A glutamate on a short loop between two helices sat in the middle of this site, with more acidic residues, a leucine, and a basic patch of arginine and lysine nearby. The target was a DNA-binding transcriptional regulator from Eubacteriales with an XRE-family helix-turn-helix domain, and the binder was an antibody Fv.

Target sequence: MNNFYDNVGARIRDLRETNRYTREQLSELAEISPKFLYEIETGKKGFSADTLYRIAKSLAVSSEYILSGNNQYIYDGKVINTLNLFNNSQVVKIEELLKLIYEIII

Starting design: VH: EVQLVESGGGLVQPGGSLRLSCAASGFTFSDHNMHWVRQAPGKGLEWVGWIYPSSGDTNYADSVKGRFTISADTSKNTAYLQMNSLRAEDTAVYYCARRPAFSPYSLLPRVYLDYWGQGTLVTVSS VL: DIQMTQSPSSLSASVGDRVTITCRASQDVRVYLAWYQQKPGKAPKLLIYSASSLQSGVPSRFSGSGSGTDFTLTISSLQPEDFATYYCQQGFSSPWTFGQGTKVEIK

Folding the sequences together gives this model.
């Protein structure tokens, strides 16, 4: 039993519904048919990297999240480039600071 | 230079069949959704359907679903519209048109038709 | 299906006039609206995409505005070559739908 396509399809459906898109809307944005999107969401068909890329961009999430379910958010490249200026010991401290900031802001 | 040239229009009786061609040049044909849009005489524009030639994925308007089939031959850079079970209300000028290719650099989805052919007239009459 | 309604259906104007055409969607289409120009016997030509972006090669006297359900095409100073029929089109949801058209005629 192959749970991979079932899980990927369910994540796409959940993301689509969270964004309040119908299948007719997401399929237009991703340049695929509503029928193909339905087959993807129900795990009935696999899809190419091209299709994955279109869906991920249309839903504003990483392809990694769609494939694996990892809860990472897409960040601006400027933020990532700034983080890359720090060495490993500094990154540990930055992580602790970001966690503290998150607890304060929420 | 992007060019789209439709051909194959003509007079056909109700219940008949006709195949239209859209010959494309000046761009990477397989990267673009190719659309068919029709215009009844003196009327507005009606979307008919599209094909993505790289995958063969298609979508159709409800008014033509089951009667019309869109296909493509990437070796000839040509899209086709096979029209079966034709009705008087199918009488129109049929245009093929190109959707801009999906772009990783576009901030917004490109949901419009940037190049159109000249059209070919289909008349369904007894 | 999302219905697109244009106003007016036709208008008469003189060269140099400011012309405004409106398009109303029956549902929110965000900014996914295009405007086309069609002259008699010719194919439509794209003027405006994404509600307000000017297509390459289109004169700057054409402009588009709006979002959601209400959109406007403006010709700031009408020229002889602008007498044509104009169509709006939504691309937010399948099926794509067009307005019924607005014919711009010489007064």
């Amino acid at each position: 039993m192959n749970n991979f396509y079932d899980n990927v399809g369910a994540r796409i459906r959940d993301l689509r519904e969270t964004n309040r898109y119908t299948r007719e809307q997401l399929s237009e944005l991703a340049e695929i048919s509503p029928k193909f999107l339905y087959e993807i969401e129900t795990g009935k068909k696999g899809f190419s990297a091209d299709t994955l890329y279109r869906i991920a961009k249309s839903l504003a999430v990483s392809s990694e999240y769609i494939l694996s379910g990892n809860n990472q958010y897409i960040y601006d490249g400027k933020v990532i480039n700034t983080l890359n200026l720090f060495n490993n010991s500094q990154v540990v401290k930055i992580e602790e600071l970001l966690k503290l900031i998150y607890e304060i802001i929420i | 230079e992007v060019q789209l040239v439709e051909s194959g229009g003509g007079l056909v009786q109700p219940g008949g069949s006709l195949r239209l061609s859209c010959a494309a040049s000046g761009f990477t044909f397989s990267d673009h959704n190719m659309h068919w849009v029709r215009q009844a005489p003196g009327k507005g524009l009606e979307w008919v359907g599209w094909i993505y030639p790289s995958s063969g994925d298609t979508n159709y308007a409800d008014s033509v679903k089951g009667r019309f089939t869109i296909s493509a031959d990437t070796s000839k850079n040509t899209a086709y519209l096979q029209m079966n079970s034709l009705r008087a209300e199918d009488t129109a000028v049929y245009y093929c048109a190109r959707r801009p290719a999906f772009s990783p650099y576009s901030l917004l989805p490109r949901v419009y038709l940037d190049y159109w052919g000249q059209g070919t007239l289909v008349t369904v009459s007894s | 299906d999302i219905q697109m309604t244009q106003s007016p259906s036709s208008l008469s104007a003189s060269v140099g006039d400011r012309v405004t055409i409106t398009c109303r969607a029956s549902q929110d289409v965000r900014v996914y609206l295009a405007w086309y120009q069609q002259k008699p016997g010719k194919a439509p030509k794209l003027l405006i995409y994404s509600a307000s972006s000017l297509q390459s090669g289109v004169p700057s006297r054409f402009s588009g505005s709006g979002s959601g359900t209400d959109f406007t095409l403006t010709i700031s100073s009408l020229q002889p070559e602008d007498f044509a029929t104009y169509y709006c089109q939504q691309g937010f949801s399948s099926p794509w739908t067009f307005g019924q058209g607005t014919k711009v005629e010489i007064k």

The structures and binding outcomes here were all predictions, with no affinity measurements behind them. Numbering is sequential along each chain and follows no antibody scheme. Binder residues are marked heavy or light, and unmarked ones belong to the target.

At the start, heavy R99 in CDR-H3 formed salt bridges with E28 and with the loop glutamate, E31. In CDR-H2, heavy W50 lay against I32 and S33, and heavy D57 hydrogen-bonded to S33. The light chain covered the helix bearing E24, Q25, E28 and L29.

The heavy F102→M + light Y32→W variant was predicted to be about as good a binder as the starting design. In CDR-H3, methionine kept the phenylalanine's contacts with E31, Y53, R54 and K57 and added A30, while the CDR-L1 tryptophan rested on L29 as the tyrosine had. Heavy N33 gained a hydrogen bond to R54, but heavy P104 let go of Y53 and K57, so gains and losses may have cancelled. The starting design remained the current lead.

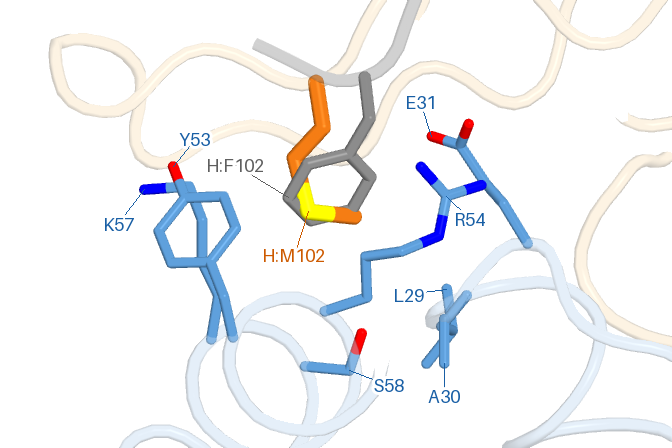
Heavy F102→M, with the old side chain in gray, the new one in orange, and target residues including E31, Y53, R54 and K57 in blue. Only one of the repeated predictions is pictured each time, with dashes for its possible hydrogen bonds; the description keeps to bonds found in a majority of the models.

The heavy N59→V + light R30→F variant was modelled to bind far worse. The asparagine had only grazed S33 and P34, and the arginine Y21. The variant could not be placed reliably on the target, and such faint contacts did not explain so large a drop.

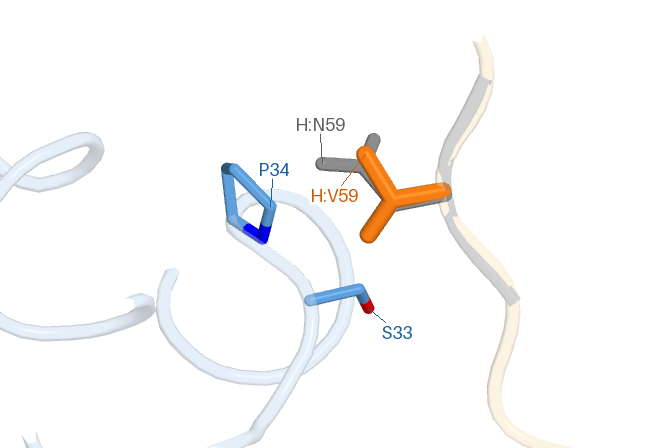
Heavy N59→V near S33 and P34, with the variant laid onto the earlier design's pose.

The predicted effect of light F92→Y on binding was negative. This CDR-L3 phenylalanine had leaned on Q25, and the tyrosine version had no dependable binding mode. The added hydroxyl may have been hard to accommodate there.

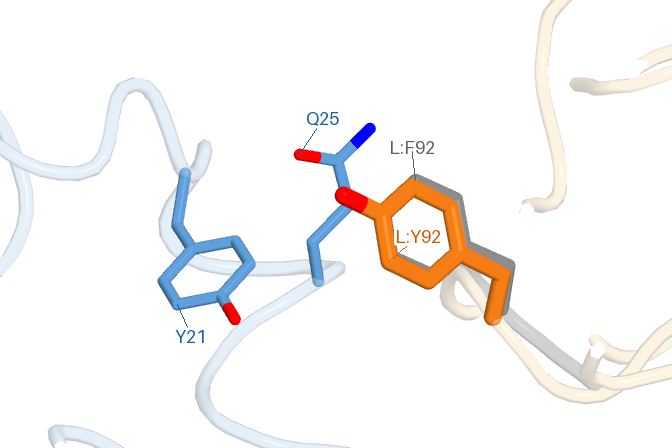
Light F92→Y beside Y21 and Q25.

The modelling suggested that heavy N59→L + heavy R99→Y greatly loosened binding. The arginine had paired with E28 and E31 and hydrogen-bonded to the E28 backbone. No trustworthy complex emerged for the variant. Removing a positive charge from between those glutamates was a plausible cause, although heavy N59 had also been replaced in an earlier steep loss.

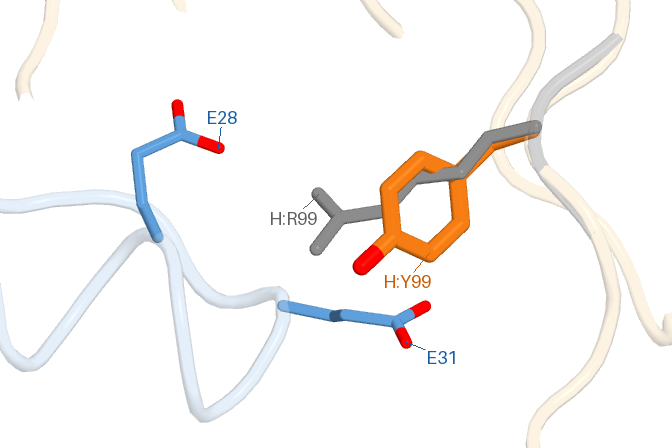
Heavy R99→Y near E28 and E31, with the variant laid onto the earlier design's pose.

The heavy D57→Q + heavy Y105→F variant was predicted to be a much worse binder than the current lead. The aspartate had hydrogen-bonded to the backbone and side chain of S33 and touched F36, whereas the tyrosine had no lasting target contact. The variant's placement was uncertain, so a disturbed hold on S33 was only the likelier explanation.

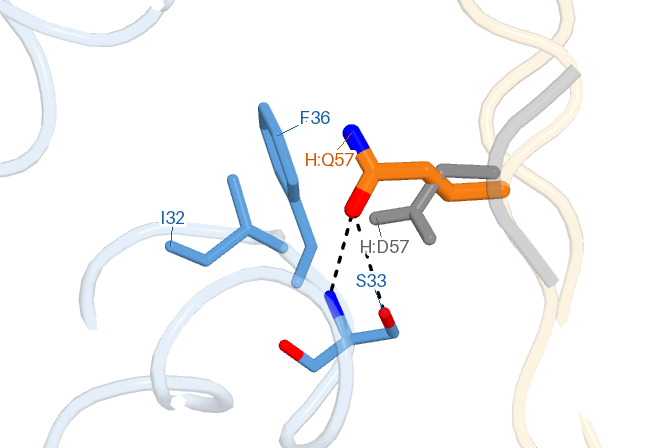
Heavy D57→Q beside I32, S33 and F36.

The heavy T58→G + heavy P109→L variant was computed to bind far worse. The threonine had merely brushed S33, and the proline had sat on L29. No convincing pose was found after the swaps. Adding glycine and removing proline both free the backbone, which may have unsettled CDR-H2 and CDR-H3.

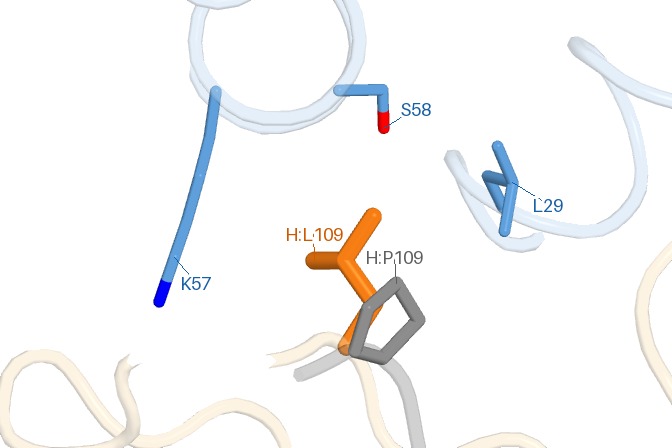
Heavy P109→L with L29, K57 and S58.

The predicted effect of heavy Y52→R + heavy A101→R was positive, and this variant became the current lead. The CDR-H2 tyrosine had hydrogen-bonded to D50 and R54. Heavy R52 instead formed salt bridges with E31 and D50, still lying against R54 despite their like charges. Heavy R101 just reached E31, where the alanine had made no steady contact. Elsewhere, heavy W50 gained a hydrogen bond to E28, light F92 reached L29, and heavy D57 left F36. The contacts pointed to the new charge pairing, but neither swap was tried alone.

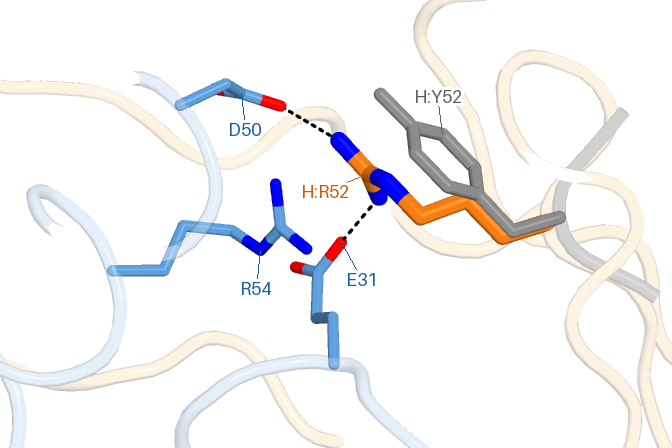
Heavy Y52→R among E31, D50 and R54.

The calculations suggested that heavy R52→E + heavy P104→V + light S94→T sharply weakened binding. Before the swaps, the proline's backbone had bonded to K57, and the serine had touched E24 and E28, bonding backbone to backbone with E24. The variant had no reliable pose. A glutamate facing E31 and D50 probably turned attraction into repulsion, though the other swaps may have contributed.

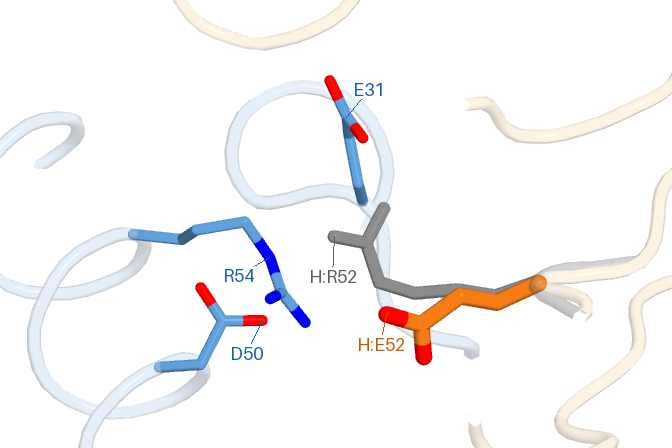
Heavy R52→E near E31, D50 and R54, with the variant laid onto the earlier design's pose.

The variant with heavy F102→M alone was predicted to be a better binder than the current lead, and replaced it. Methionine stayed against Y53, R54 and K57, while packing on E31 gave way to a hydrogen bond from the binder's backbone. Heavy R99 gained a bond to the L29 backbone, and heavy P104 lost its bond to K57. A flexible side chain may have let the loop settle more comfortably. The same swap had been neutral alongside light Y32→W in the starting design, so its value apparently depended on context.

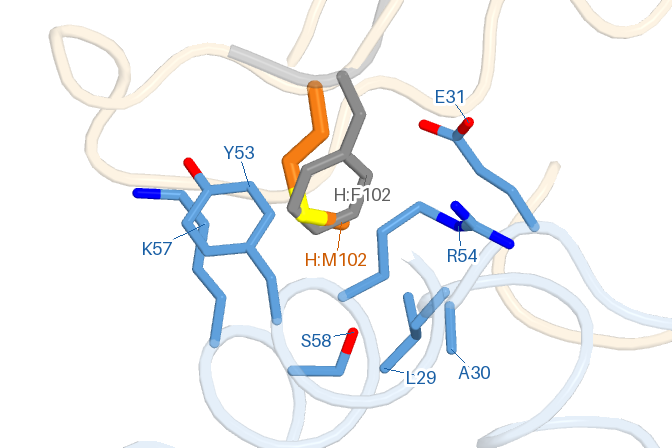
Heavy F102→M with E31, Y53, R54, K57 and neighbouring target residues.

The heavy S106→Y + heavy V111→P + light W96→K variant was modelled to bind better, and all three swaps were carried forward. In CDR-L3, lysine replaced the tryptophan's hydrogen bond to E28 with a salt bridge, while heavy R99 lost its salt bridge to E28, and heavy W50 and heavy N59 their hydrogen bonds to it. Heavy Y106 kept the serine's backbone bond to K57, and heavy P111 only skimmed E28 and L29, where valine had packed against L29. Giving E28 its own positive partner may have helped, but the lysine's share was not isolated.

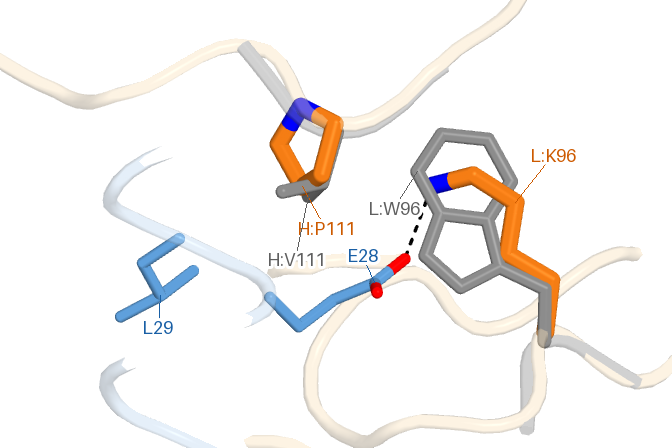
Light W96→K and heavy V111→P near E28 and L29, with the old binder laid onto the new pose.

The computed effect of heavy L107→F + light F92→L was neutral, and the current lead stood. Either residue at heavy 107 scarcely reached K57. Light L92 covered Y21, Q25 and L29 as the phenylalanine had, suggesting that this patch accepted a nonpolar side chain with or without a ring.

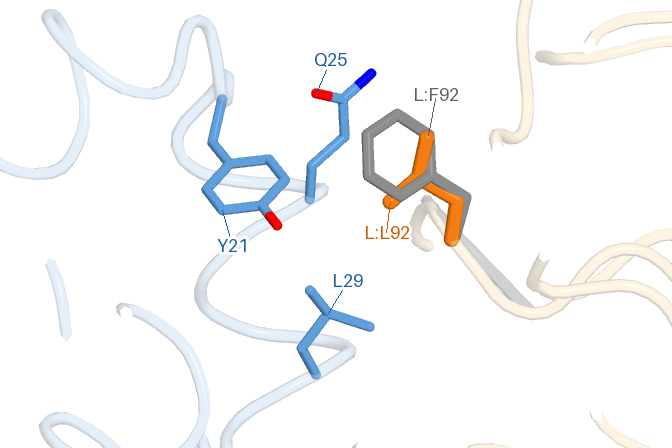
Light F92→L against Y21, Q25 and L29.

The modelled complex suggested that heavy N33→Y + light S93→Q greatly loosened binding. Both original residues had been marginal contacts. The CDR-H1 tyrosine now hydrogen-bonded to the backbone of E31 and I32, and the glutamine to Q25. However, heavy R52 lost its salt bridge to E31 and its packing on R54, and heavy D57 lost the S33 backbone. The new bonds seemed to come at the expense of more valuable ones.

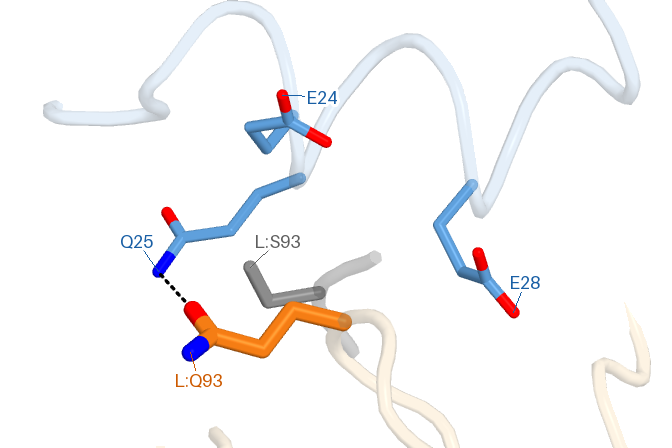
Light S93→Q beside E24, Q25 and E28.

The heavy D57→E + heavy S103→K variant was predicted to be a worse binder than the current lead. Glutamate preserved the bonds to S33 and reached I32 and F36. Lysine lost the serine's backbone bond to K57, although heavy P104 picked one up, and heavy M102 came off Y53. A positive charge near K57 may have shifted CDR-H3, but a cost from the longer acid could not be excluded.

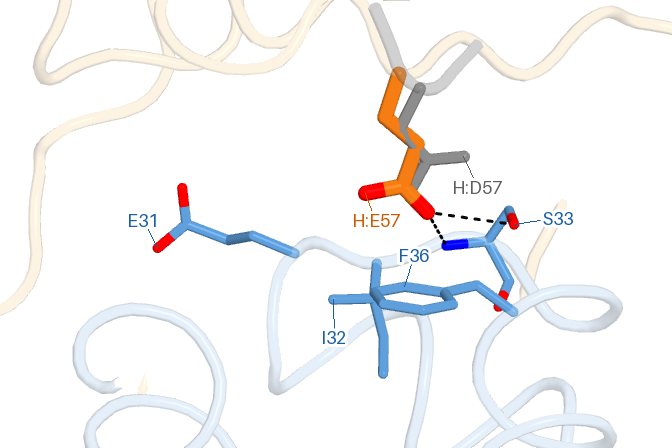
Heavy D57→E with E31, I32, S33 and F36.

The light S52→N variant was expected to bind about as well, and was not kept. Neither residue at this CDR-L2 position held on to the target. Light R30 lost a hydrogen bond to the N19 backbone without evident cost.

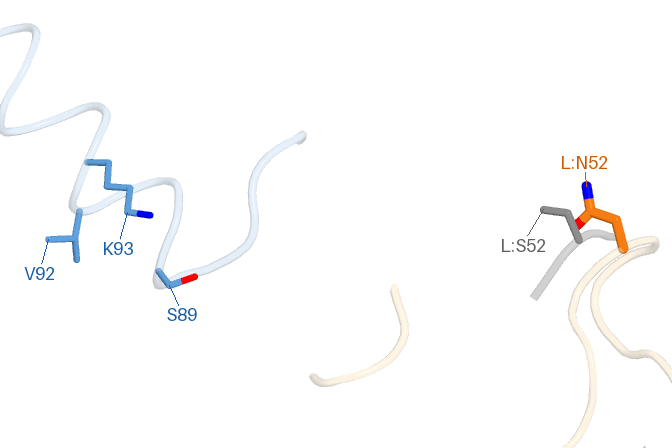
Light S52→N with the target's S89, V92 and K93.

The predicted effect of heavy R52→S + heavy P109→G was strongly negative. Serine gave up the salt bridges to E31 and D50 and hardly met R54, while glycine lost the proline's packing on L29 and S58. New hydrogen bonds from heavy N33 to E31 and R54 apparently could not compensate, and either swap could have driven the loss.

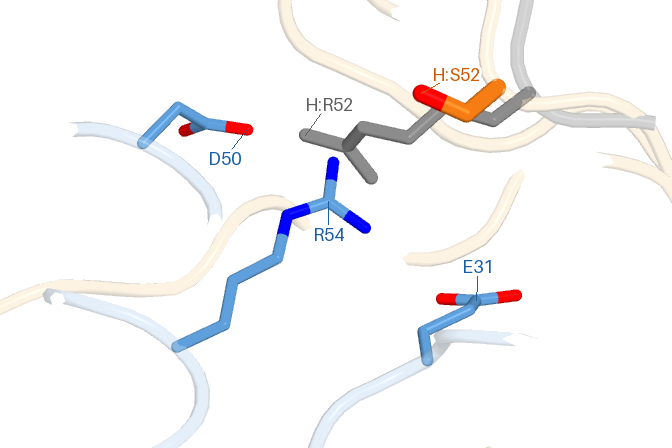
Heavy R52→S among E31, D50 and R54.

The modelled complex suggested that light L54→D left binding essentially unchanged, so the current lead stayed. Neither leucine nor aspartate engaged the target, consistent with this part of CDR-L2 lying outside the interface.

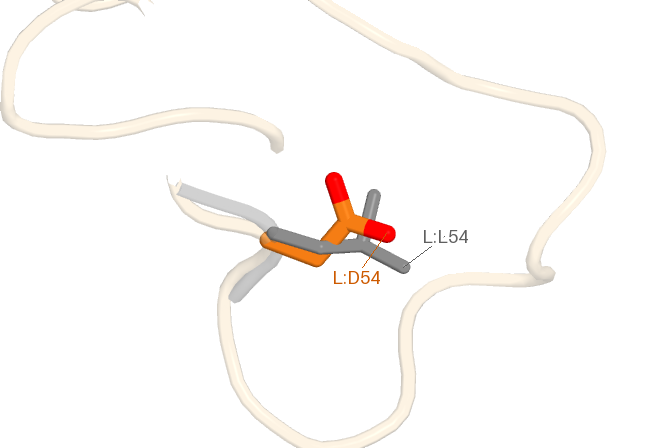
Light L54→D, with no target residue close enough to be drawn.

The heavy R52→H + heavy Y106→S + light S93→L variant was predicted to be a far worse binder than the current lead. Histidine, shorter and mostly uncharged, offered a hydrogen bond to D50 in place of the arginine's salt bridges. Heavy S106 retained the backbone bond to K57. Light L93 settled against E24, but light S94 lost its backbone bond there and light K96 its packing on E28. The damage may therefore have involved both chains.

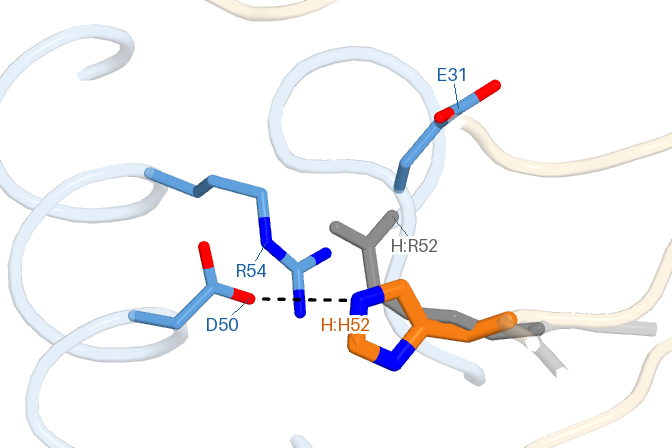
Heavy R52→H among E31, D50 and R54.

The light R30→T + light S94→A variant was computed to bind worse. The CDR-L1 arginine, though close to the like charge of R20, had lain on Y21 and bonded to the N19 backbone, and threonine did neither. Alanine kept the backbone bond to E24 and touched E28, which made the arginine's removal the likelier cause. Heavy R52 also lost its salt bridge to E31, however.

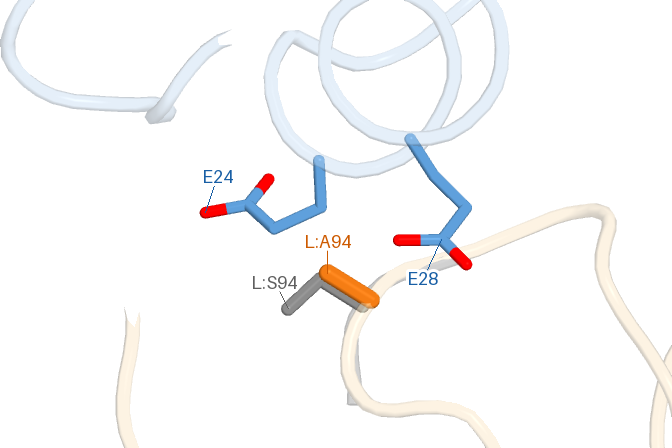
Light S94→A beside E24 and E28.

The best design overall carried heavy Y52→R + heavy A101→R + heavy F102→M + heavy S106→Y + heavy V111→P + light W96→K. It was predicted to bind far better than the start, and its interface was modelled with confidence.

Final design: VH: EVQLVESGGGLVQPGGSLRLSCAASGFTFSDHNMHWVRQAPGKGLEWVGWIRPSSGDTNYADSVKGRFTISADTSKNTAYLQMNSLRAEDTAVYYCARRPRMSPYYLLPRPYLDYWGQGTLVTVSS VL: DIQMTQSPSSLSASVGDRVTITCRASQDVRVYLAWYQQKPGKAPKLLIYSASSLQSGVPSRFSGSGSGTDFTLTISSLQPEDFATYYCQQGFSSPKTFGQGTKVEIK

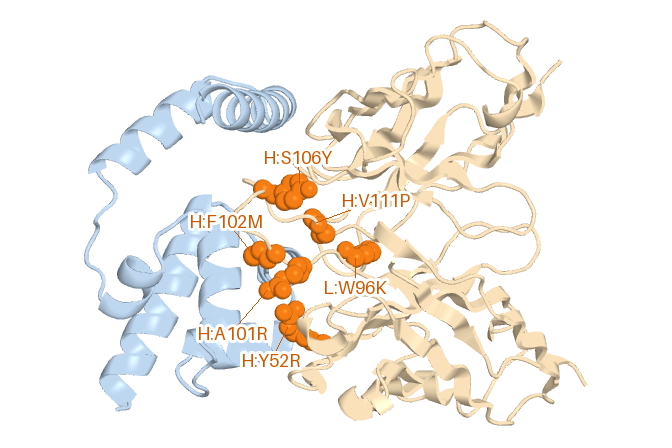
The whole final complex, with the target in pale blue, the binder in pale orange, and side chains that differ from the start as orange spheres.

The predictions favored long, positive side chains facing the target's acids: heavy R52 at E31 and D50, heavy R99 at E31, and light K96 at E28. Around these they favored nonpolar packing, with heavy M102 across Y53, R54 and K57, heavy W50 on I32 and S33, heavy P109 and light Y32 on L29, and phenylalanine or leucine at light 92. Heavy D57 held S33 and light R30 covered Y21. The bonds from heavy S103 and heavy Y106 to K57, and from light S94 to E24, came from the backbone, so loop shape probably mattered most there.

The predictions went against variants that removed the arginine at heavy 52, heavy 99 or light 30, or replaced heavy D57 or heavy P109, although each of those swaps came with others. They also disfavored tyrosine at light 92, and variants with bulkier residues at heavy 33 or light 93, where new contacts appeared as established ones were lost. The swaps tried in CDR-L2 made no appreciable predicted difference.